Reading the interface of a minibinder for MraZ

The starting design is a 64-residue, three-helix minibinder set against the Actinomycetes transcriptional regulator MraZ.

Target: MTDTDPNDSERERAFVGYGTHRPKLDDKGRLTIPARFRPGLSDGVVVCGWFTNTLSVFPEREFDALVRKVRPTANLSERHMAFFRLLVSGAEVQQLDSQGRISIPVSQRNYAGLGKDCVVNGLGERLEVWDADAWDRYSAENLPVFSEMEGTSLGIEF

Starting binder: SYAEIFVGMIGQNPDTWPEMLELLEEILEELREIIEENGGDEDLIEFYEIYKAMYEALKERVSS

This is the structural model for those sequences.
Amino acid sequence: MTDTDPNDSERERAFVGYGTHRPKLDDKGRLTIPARFRPGLSDGVVVCGWFTNTLSVFPEREFDALVRKVRPTANLSERHMAFFRLLVSGAEVQQLDSQGRISIPVSQRNYAGLGKDCVVNGLGERLEVWDADAWDRYSAENLPVFSEMEGTSLGIEF
Amino acid sequence: SYAEIFVGMIGQNPDTWPEMLELLEEILEELREIIEENGGDEDLIEFYEIYKAMYEALKERVSS
């Protein structure tokens, strides 16, 4: 099998998209996913925190692949299971609703400091969700061309 | 890295971080002993390295 070196096909199957959007969080904690990202999320979605106090939105398949890297085997101690239970305790699979929305529980909204205005960045295999003010401060400090506070595109060329 | 993802997965519940750090310390000790006594195949070494990265990232967060 040598007809293109298609060695990364599994990563491409989890593709969601690139780009920056500014959706709003509604009063019930639902976030409308930008339409271009919805096909990659149509088979299940997991929302979880990211180490930098933002949220990530994964296709279920991508999330499951990550979790499998750390899942205890049958020979691991109860402490491995205790850790794993704590690690995945907030991971709930959901489907986009009929309007393309996901639900973000209060604990996740608090973790990411989400107000009504959000920024959603497509990172290829997942989305990243920021509070809009936090994103604007980050951008002003790290992306000087961004200081004019105009509408934003964060497309990444490869 | 995997560690950044996994630390974020528990981020909503920072009260659990000290317990998770202690669990990671014990898990790493057990894995290290297994690797030292039996040799580590590629999968086991990768598993150890992922857990070590989680530990180091979480330890930094607890200390700050």
């Amino acid at each position: 099998m040598t007809d293109t070196d298609p060695n990364d096909s599994e990563r491409e199957r989890a593709f969601v998209g690139y780009g920056t959007h500014r959706p709003k969080l509604d009063d019930k904690g639902r976030l409308t996913i930008p339409a271009r990202f919805r096909p990659g999320l149509s088979d299940g979605v997991v929302v979880c925190g990211w180490f930098t106090n933002t949220l990530s939105v994964f296709p279920e398949r991508e999330f499951d692949a990550l979790v499998r890297k750390v899942r205890p085997t049958a020979n691991l101690s109860e402490r491995h299971m205790a850790f794993f239970r704590l690690l995945v305790s907030g991971a709930e699979v959901q489907q986009l609703d009929s309007q393309g929305r996901i639900s973000i529980p209060v604990s996740q909204r608090n973790y990411a400091g989400l107000g009504k205005d959000c920024v959603v960045n497509g990172l290829g295999e997942r989305l990243e969700v920021w509070d809009a003010d936090a994103w604007d401060r980050y951008s002003a400090e790290n992306l000087p061309v961004f200081s004019e506070m105009e509408g934003t595109s964060l497309g990444i060329e490869f | 890295s995997y560690a950044e993802i996994f630390v974020g997965m528990i981020g909503q519940n920072p009260d659990t971080w000290p317990e998770m750090l202690e669990l990671l310390e014990e898990i790493l000790e057990e894995l290290r002993e297994i690797i030292e006594e039996n040799g580590g195949d590629e999968d086991l070494i990768e598993f150890y390295e992922i857990y070590k990265a989680m530990y180091e990232a979480l330890k930094e967060r607890v200390s700050s």

Binder helix 1 lies against target W50, F51 and the helix carrying L66 to V70. Helix 2 covers target R79 to L87, and helix 3 reaches target K69, V70 and F83. Every structure and outcome here comes from computation, not experiment. Each mutant is built on and compared with the working design, the highest-ranked binder so far. Substitutions always refer to the binder.

What do Y51H and R61K do together? Both are in helix 3. Y51 touches target V70 and F83 and hydrogen-bonds to the V70 backbone, while R61 hydrogen-bonds to target N53 and the F51 backbone.

Result: The mutant ranks better and becomes the working design. H51 keeps the contacts with V70 and F83, and K61 rests on F51, both without the old hydrogen bonds. Target F51 now meets binder I10, and its backbone bond passes from binder E4 to G8. Helix 1 may be better seated, but neither substitution can be credited alone.

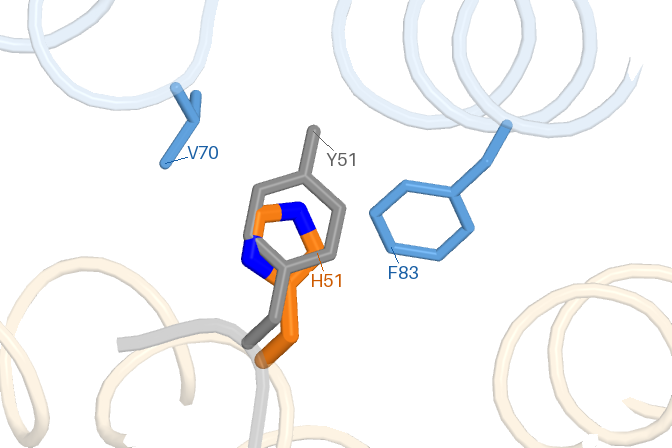
Y51H beside target V70 and F83, with the old side chain gray, the new one orange and target residues blue. The close-ups each come from a single predicted structure, whose polar contacts are dashed; the discussion ignores those that don't recur across predictions.

How does Q12N fare? At the end of helix 1, Q12 touches target C48, pairs backbones with G49 and hydrogen-bonds to the L87 backbone.

Result: The calculation favors it, and N12 is carried forward. It preserves those interactions and adds contact with target G90, while binder H51 reaches target H80. The shorter amide probably fits more snugly among these backbone groups.

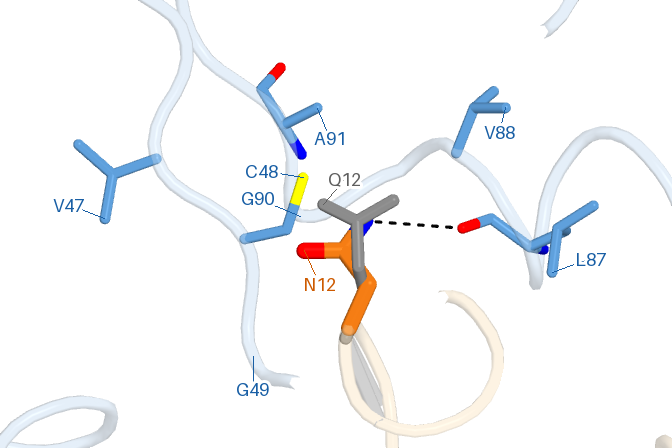
Q12N among target C48, G49, L87 and G90.

What follows from Y2D with E4Y, early in helix 1? Y2 lies against target L66 and K69, and E4 has no consistent partner.

Result: The ranking is essentially unchanged, so the working design stays. D2 forms a salt bridge with K69, and Y4 only grazes target W50, E125 and R126. The charge pair may compensate for the lost ring contact.

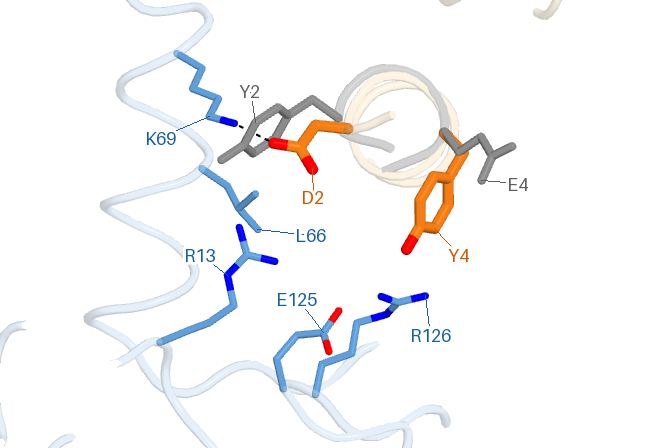
Y2D and E4Y with target L66, K69, E125 and R126.

What happens with F6V and E30A? F6, in helix 1, rests against target L66, V67, K69 and V70. E30, in helix 2, hydrogen-bonds to target S77.

Result: This mutant ranks far worse and is dropped. The calculation cannot place it reliably, so its contacts are unknown. Removing a large hydrophobic ring and a polar anchor could weaken separate parts of the interface, though their shares cannot be told apart.

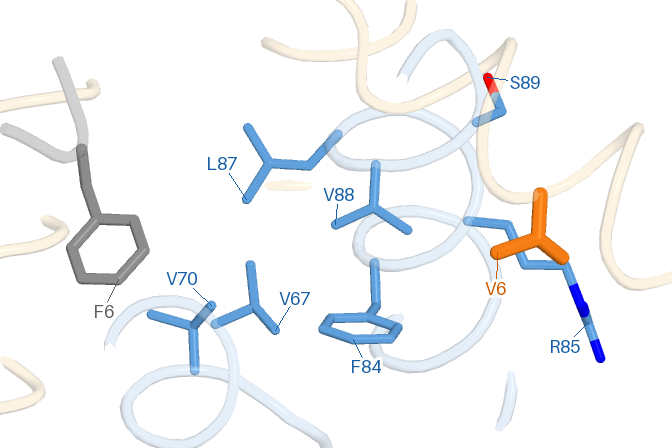
F6V, laid onto the earlier design's pose, near target V67, V70 and L87.

How does E4Y behave alongside T16K? E4 lacks a regular target contact, and T16, in the loop after helix 1, touches target L86.

Result: The two designs rank about level, and neither substitution is kept. Y4 brushes target W50 and R126, and K16 still meets L86, plausibly through its carbon chain. Binder N13 loses its bond to the L86 backbone and E46 its salt bridge to target K69, with little net effect.

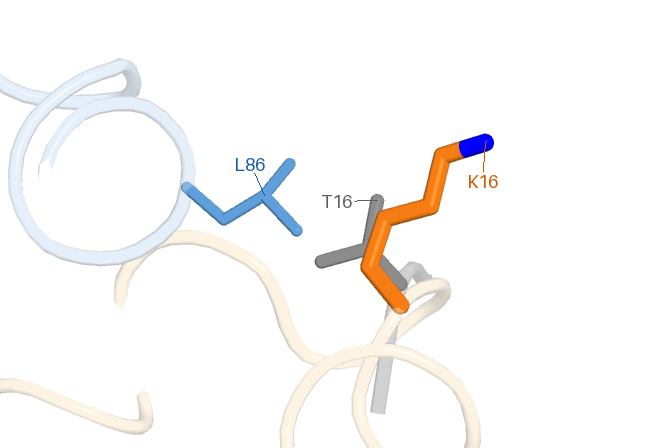
T16K next to target L86.

What is the effect of F6L with L58A? F6 spans target L66, V67, K69 and V70, while L58, in helix 3, only skims target F51.

Result: The calculation strongly disfavors the pair. L6 retains just L66 and V70, and A58 has no lasting target contact. Binder G8 and I10 both lose hold of F51. Shrinking both hydrophobic side chains may unsettle helix 1, but either could be responsible.

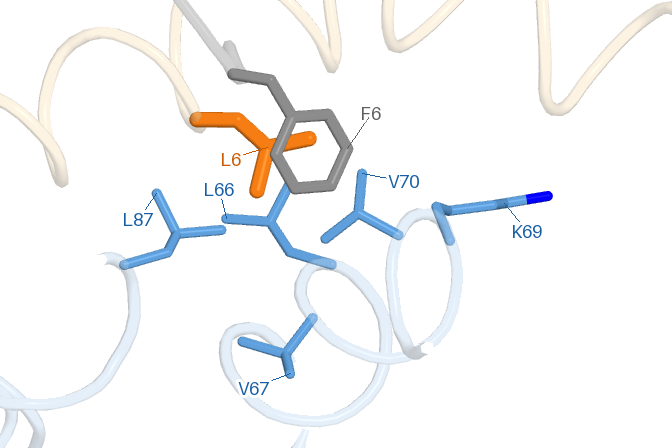
F6L with target L66, V67, K69, V70 and L87.

Where does W17R rank? W17, at the start of helix 2, lies against target F51.

Result: It ranks worse. R17 finds no steady partner, and the F51 backbone bond reverts from binder G8 to E4. The broad tryptophan ring probably holds F51 in a way that a flexible, charged chain does not.

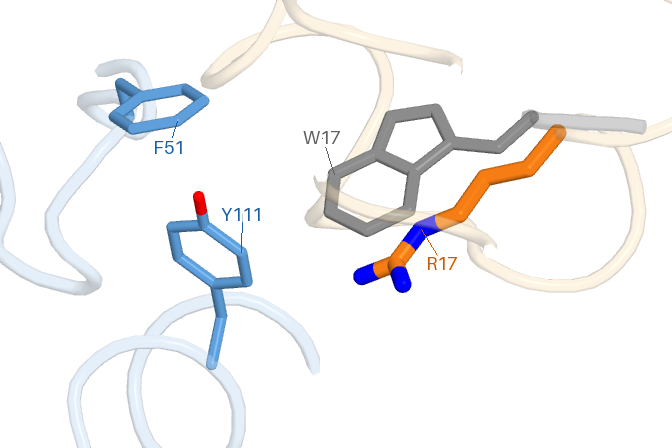
W17R near target F51 and Y111.

What does I27F do in helix 2? I27 contacts target R79, H80 and F83.

Result: The ranking barely moves, and I27 stays. F27 touches target S77 and H80, giving up R79 and F83. The ring appears to exchange one patch of surface for another of similar value.

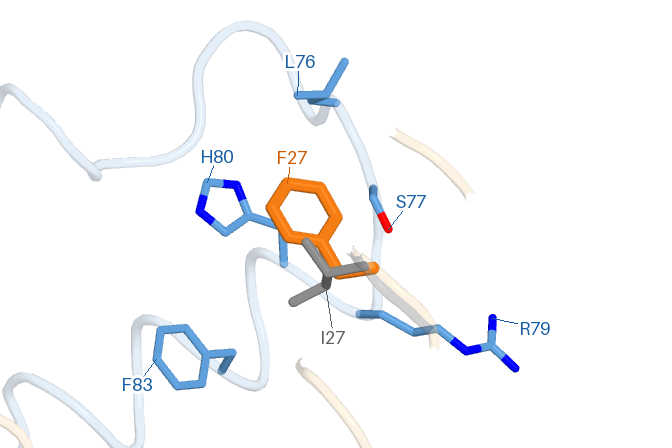
I27F among target S77, R79, H80 and F83.

How do F6Y and E30Q compare with the working design? F6 sits on the target helix from L66 to V70, and E30 hydrogen-bonds to target S77.

Result: They come out about even and are not adopted. Y6 touches L66 and V70 and hydrogen-bonds to the L66 backbone, while Q30 maintains the S77 bond. Keeping an aromatic ring and a similarly shaped polar group seems sufficient, even without the charge at position 30.

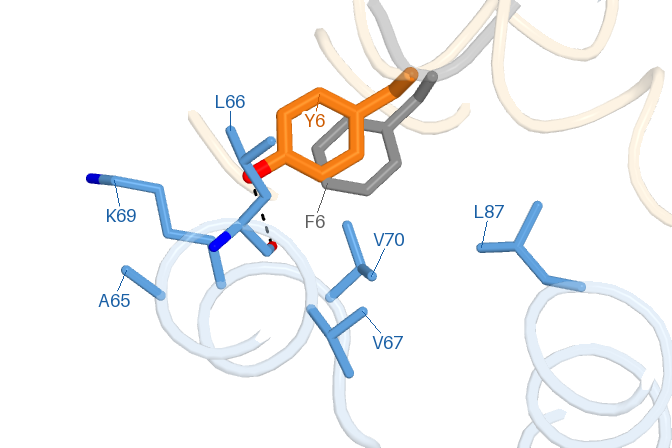
F6Y with target L66, V67, K69 and V70.

What about F6L with V7L? These helix 1 neighbors face different patches, F6 meeting target L66, V67, K69 and V70, and V7 meeting target F51.

Result: The mutant is disfavored. L6 reaches only L66. L7 still touches F51, but binder I10 no longer does. As in the earlier F6L mutant, leucine covers less of the target helix, which suggests that the ring matters, although V7L may contribute.

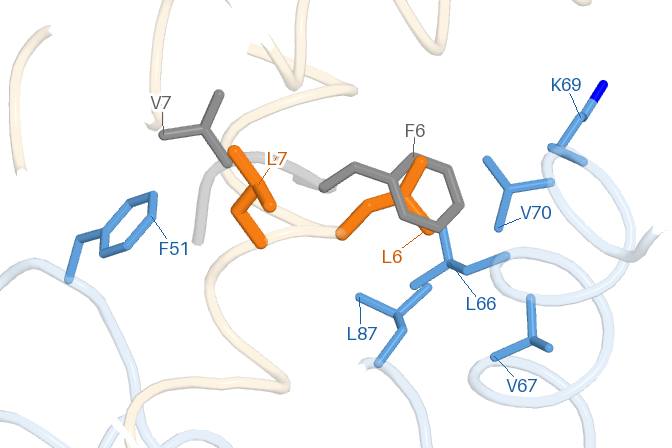
F6L and V7L with target F51, L66, V67, K69 and V70.

What does N12M change? N12 touches target C48 and G90 and hydrogen-bonds to the G49 and L87 backbones.

Result: It ranks worse. M12 keeps C48 and G90 and extends to target Q108 and Y111, but the hydrogen bonds disappear. Glutamine and asparagine both offer an amide to the target backbone, and methionine's extra reach apparently cannot replace it.

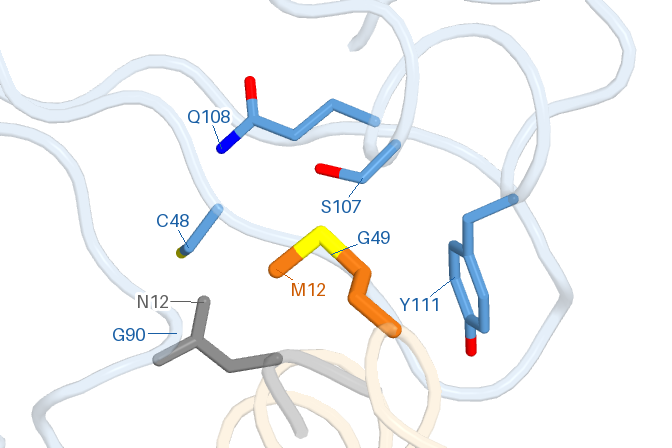
N12M, with the old binder laid onto the new pose, near target C48, G49, G90, Q108 and Y111.

How does F6Y fare alone? It adds a hydroxyl to the ring that contacts target L66, V67, K69 and V70.

Result: The calculation shows no clear preference, so F6 remains. Y6 again touches L66 and V70 and bonds to the L66 backbone. That bond may offset the lost contacts with V67 and K69.

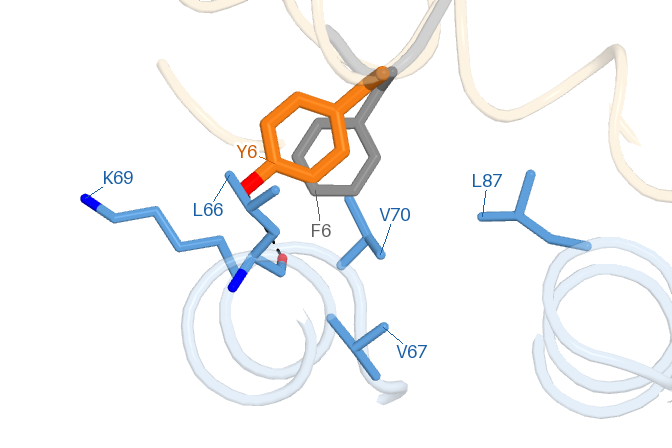
F6Y beside target L66, V67, K69, V70 and L87.

What comes of E26Y? In helix 2, E26 lies along target R79 and forms a salt bridge with it.

Result: This substitution is disfavored. Y26 still touches R79 but cannot supply the salt bridge, suggesting that the negative charge is worth more here than a ring against the arginine.

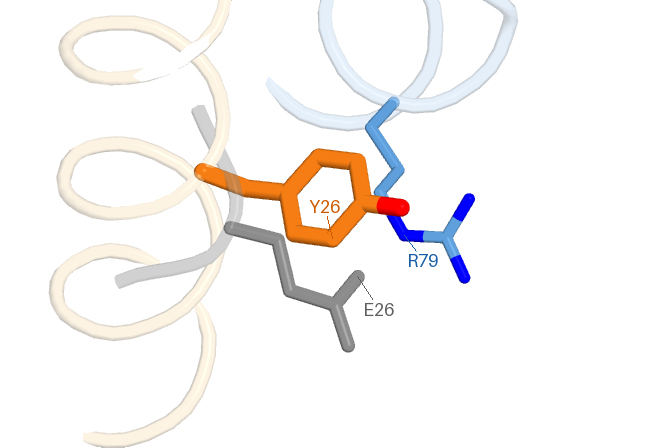
E26Y beside target R79.

How does F47R rank? F47, in helix 3, contacts target K69, V70, L76 and H80.

Result: It ranks better and joins the working design. R47 keeps V70 and L76 and hydrogen-bonds to the backbones of target V70 and R71. Target H80 trades its bond to binder H51 for one to E30. Arginine probably suits this spot because its stem covers hydrophobic surface while its tip reaches backbone carbonyls where the target helix ends.

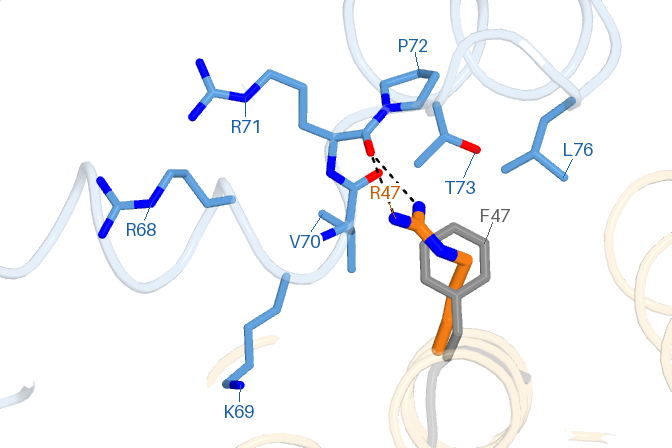
F47R with target K69, V70, R71 and L76.

What does the charge reversal E30R do? E30 now rests on target S77 and hydrogen-bonds to its side chain, its backbone and target H80.

Result: The mutant ranks far worse. R30 merely grazes target L76 and H80, and binder F6 loses target L66, V67 and K69, implying a wider shift. Glutamate and glutamine can accept hydrogen bonds, whereas arginine's side chain donates them and may also be repelled by target R79.

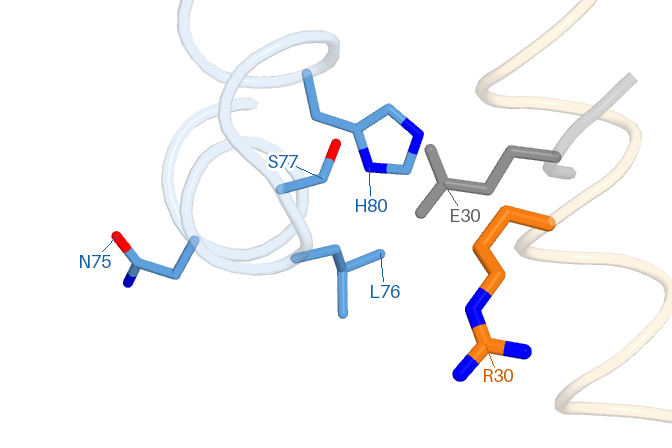
E30R near target L76, S77 and H80.

What follows from R47D? R47 touches target V70 and L76 and bonds to the V70 and R71 backbones.

Result: The calculation disfavors it. D47 makes no sustained target contact. Binder E30 gains a salt bridge to target R79 but loses its bond to the S77 backbone. Aspartate is probably too short to cover the surface that phenylalanine and arginine reach, and it cannot donate to carbonyls.

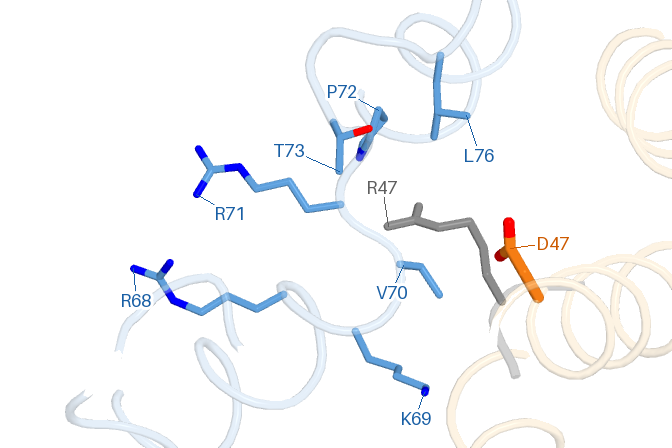
R47D with target V70, R71 and L76.

How does L58F fare? L58, late in helix 3, has only a glancing contact with target F51.

Result: It ranks far worse. F58 has no consistent target partner, and the loss of so light a contact does not explain the drop. Binder G8 also loses its F51 backbone bond, as in the mutant containing L58A. Leucine may help the binder's own helices fit together.

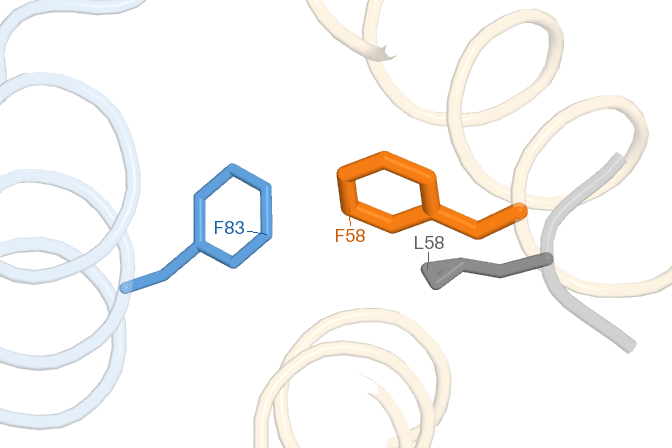
L58F with target F83.

What is the effect of P14Q? P14, in the loop after helix 1, touches target Y111.

Result: The mutant ranks worse. Q14 still touches Y111, so the contacts leave the outcome unexplained. Proline's rigidity may help shape the loop next to binder N12.

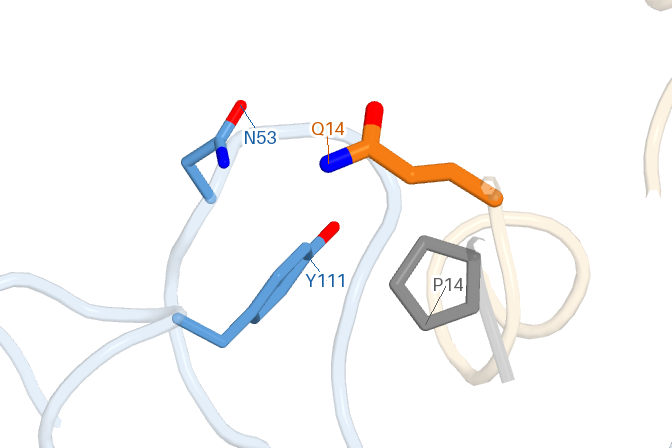
P14Q near target N53 and Y111.

The best design overall carries Q12N, F47R, Y51H and R61K. It ranks far better than the start, and its interface is predicted with confidence.

Final binder: SYAEIFVGMIGNNPDTWPEMLELLEEILEELREIIEENGGDEDLIERYEIHKAMYEALKEKVSS

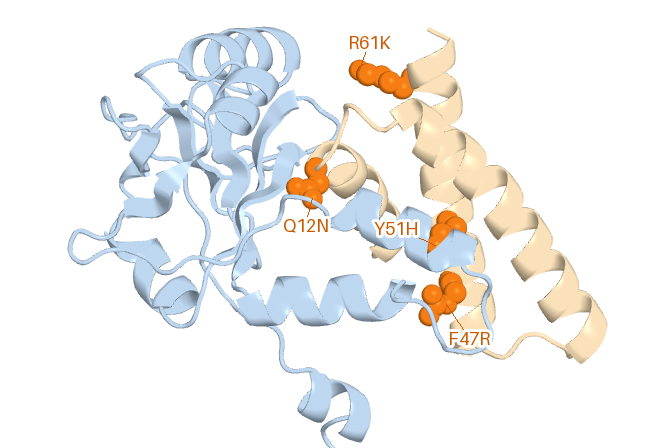
The final complex, with the target pale blue, the binder pale orange and side chains that differ from the start as orange spheres.

For this target, the predictions favor a hydrophobic center bordered by well-placed polar groups. Binder position 6 suits an aromatic ring, phenylalanine or tyrosine, against target L66 and V70. Binder M9, M20, L23, L24 and M54 cover the surface around target F83, L86 and L87, though none is varied here. Target F51 is held by binder V7, I10, W17 and the G8 backbone. H51 and K61 are favored as a pair.

Around that center, the predictions favor a short amide at binder position 12 for the target backbone near G49 and L87, and glutamate at 26 for target R79. Position 30 suits a hydrogen-bond acceptor for target S77, and 47 an arginine for the V70 and R71 backbones. Positions 2, 4, 16 and 27 tolerate the changes tried without gaining from them.

The predictions argue against losing the amide at 12 or the charge at 26, and against arginine at 17 or 30 and aspartate at 47. Smaller aliphatic residues at 6 also look unfavorable, though they appear only in pairs. P14 and L58 are best retained, probably for the shape they give the binder.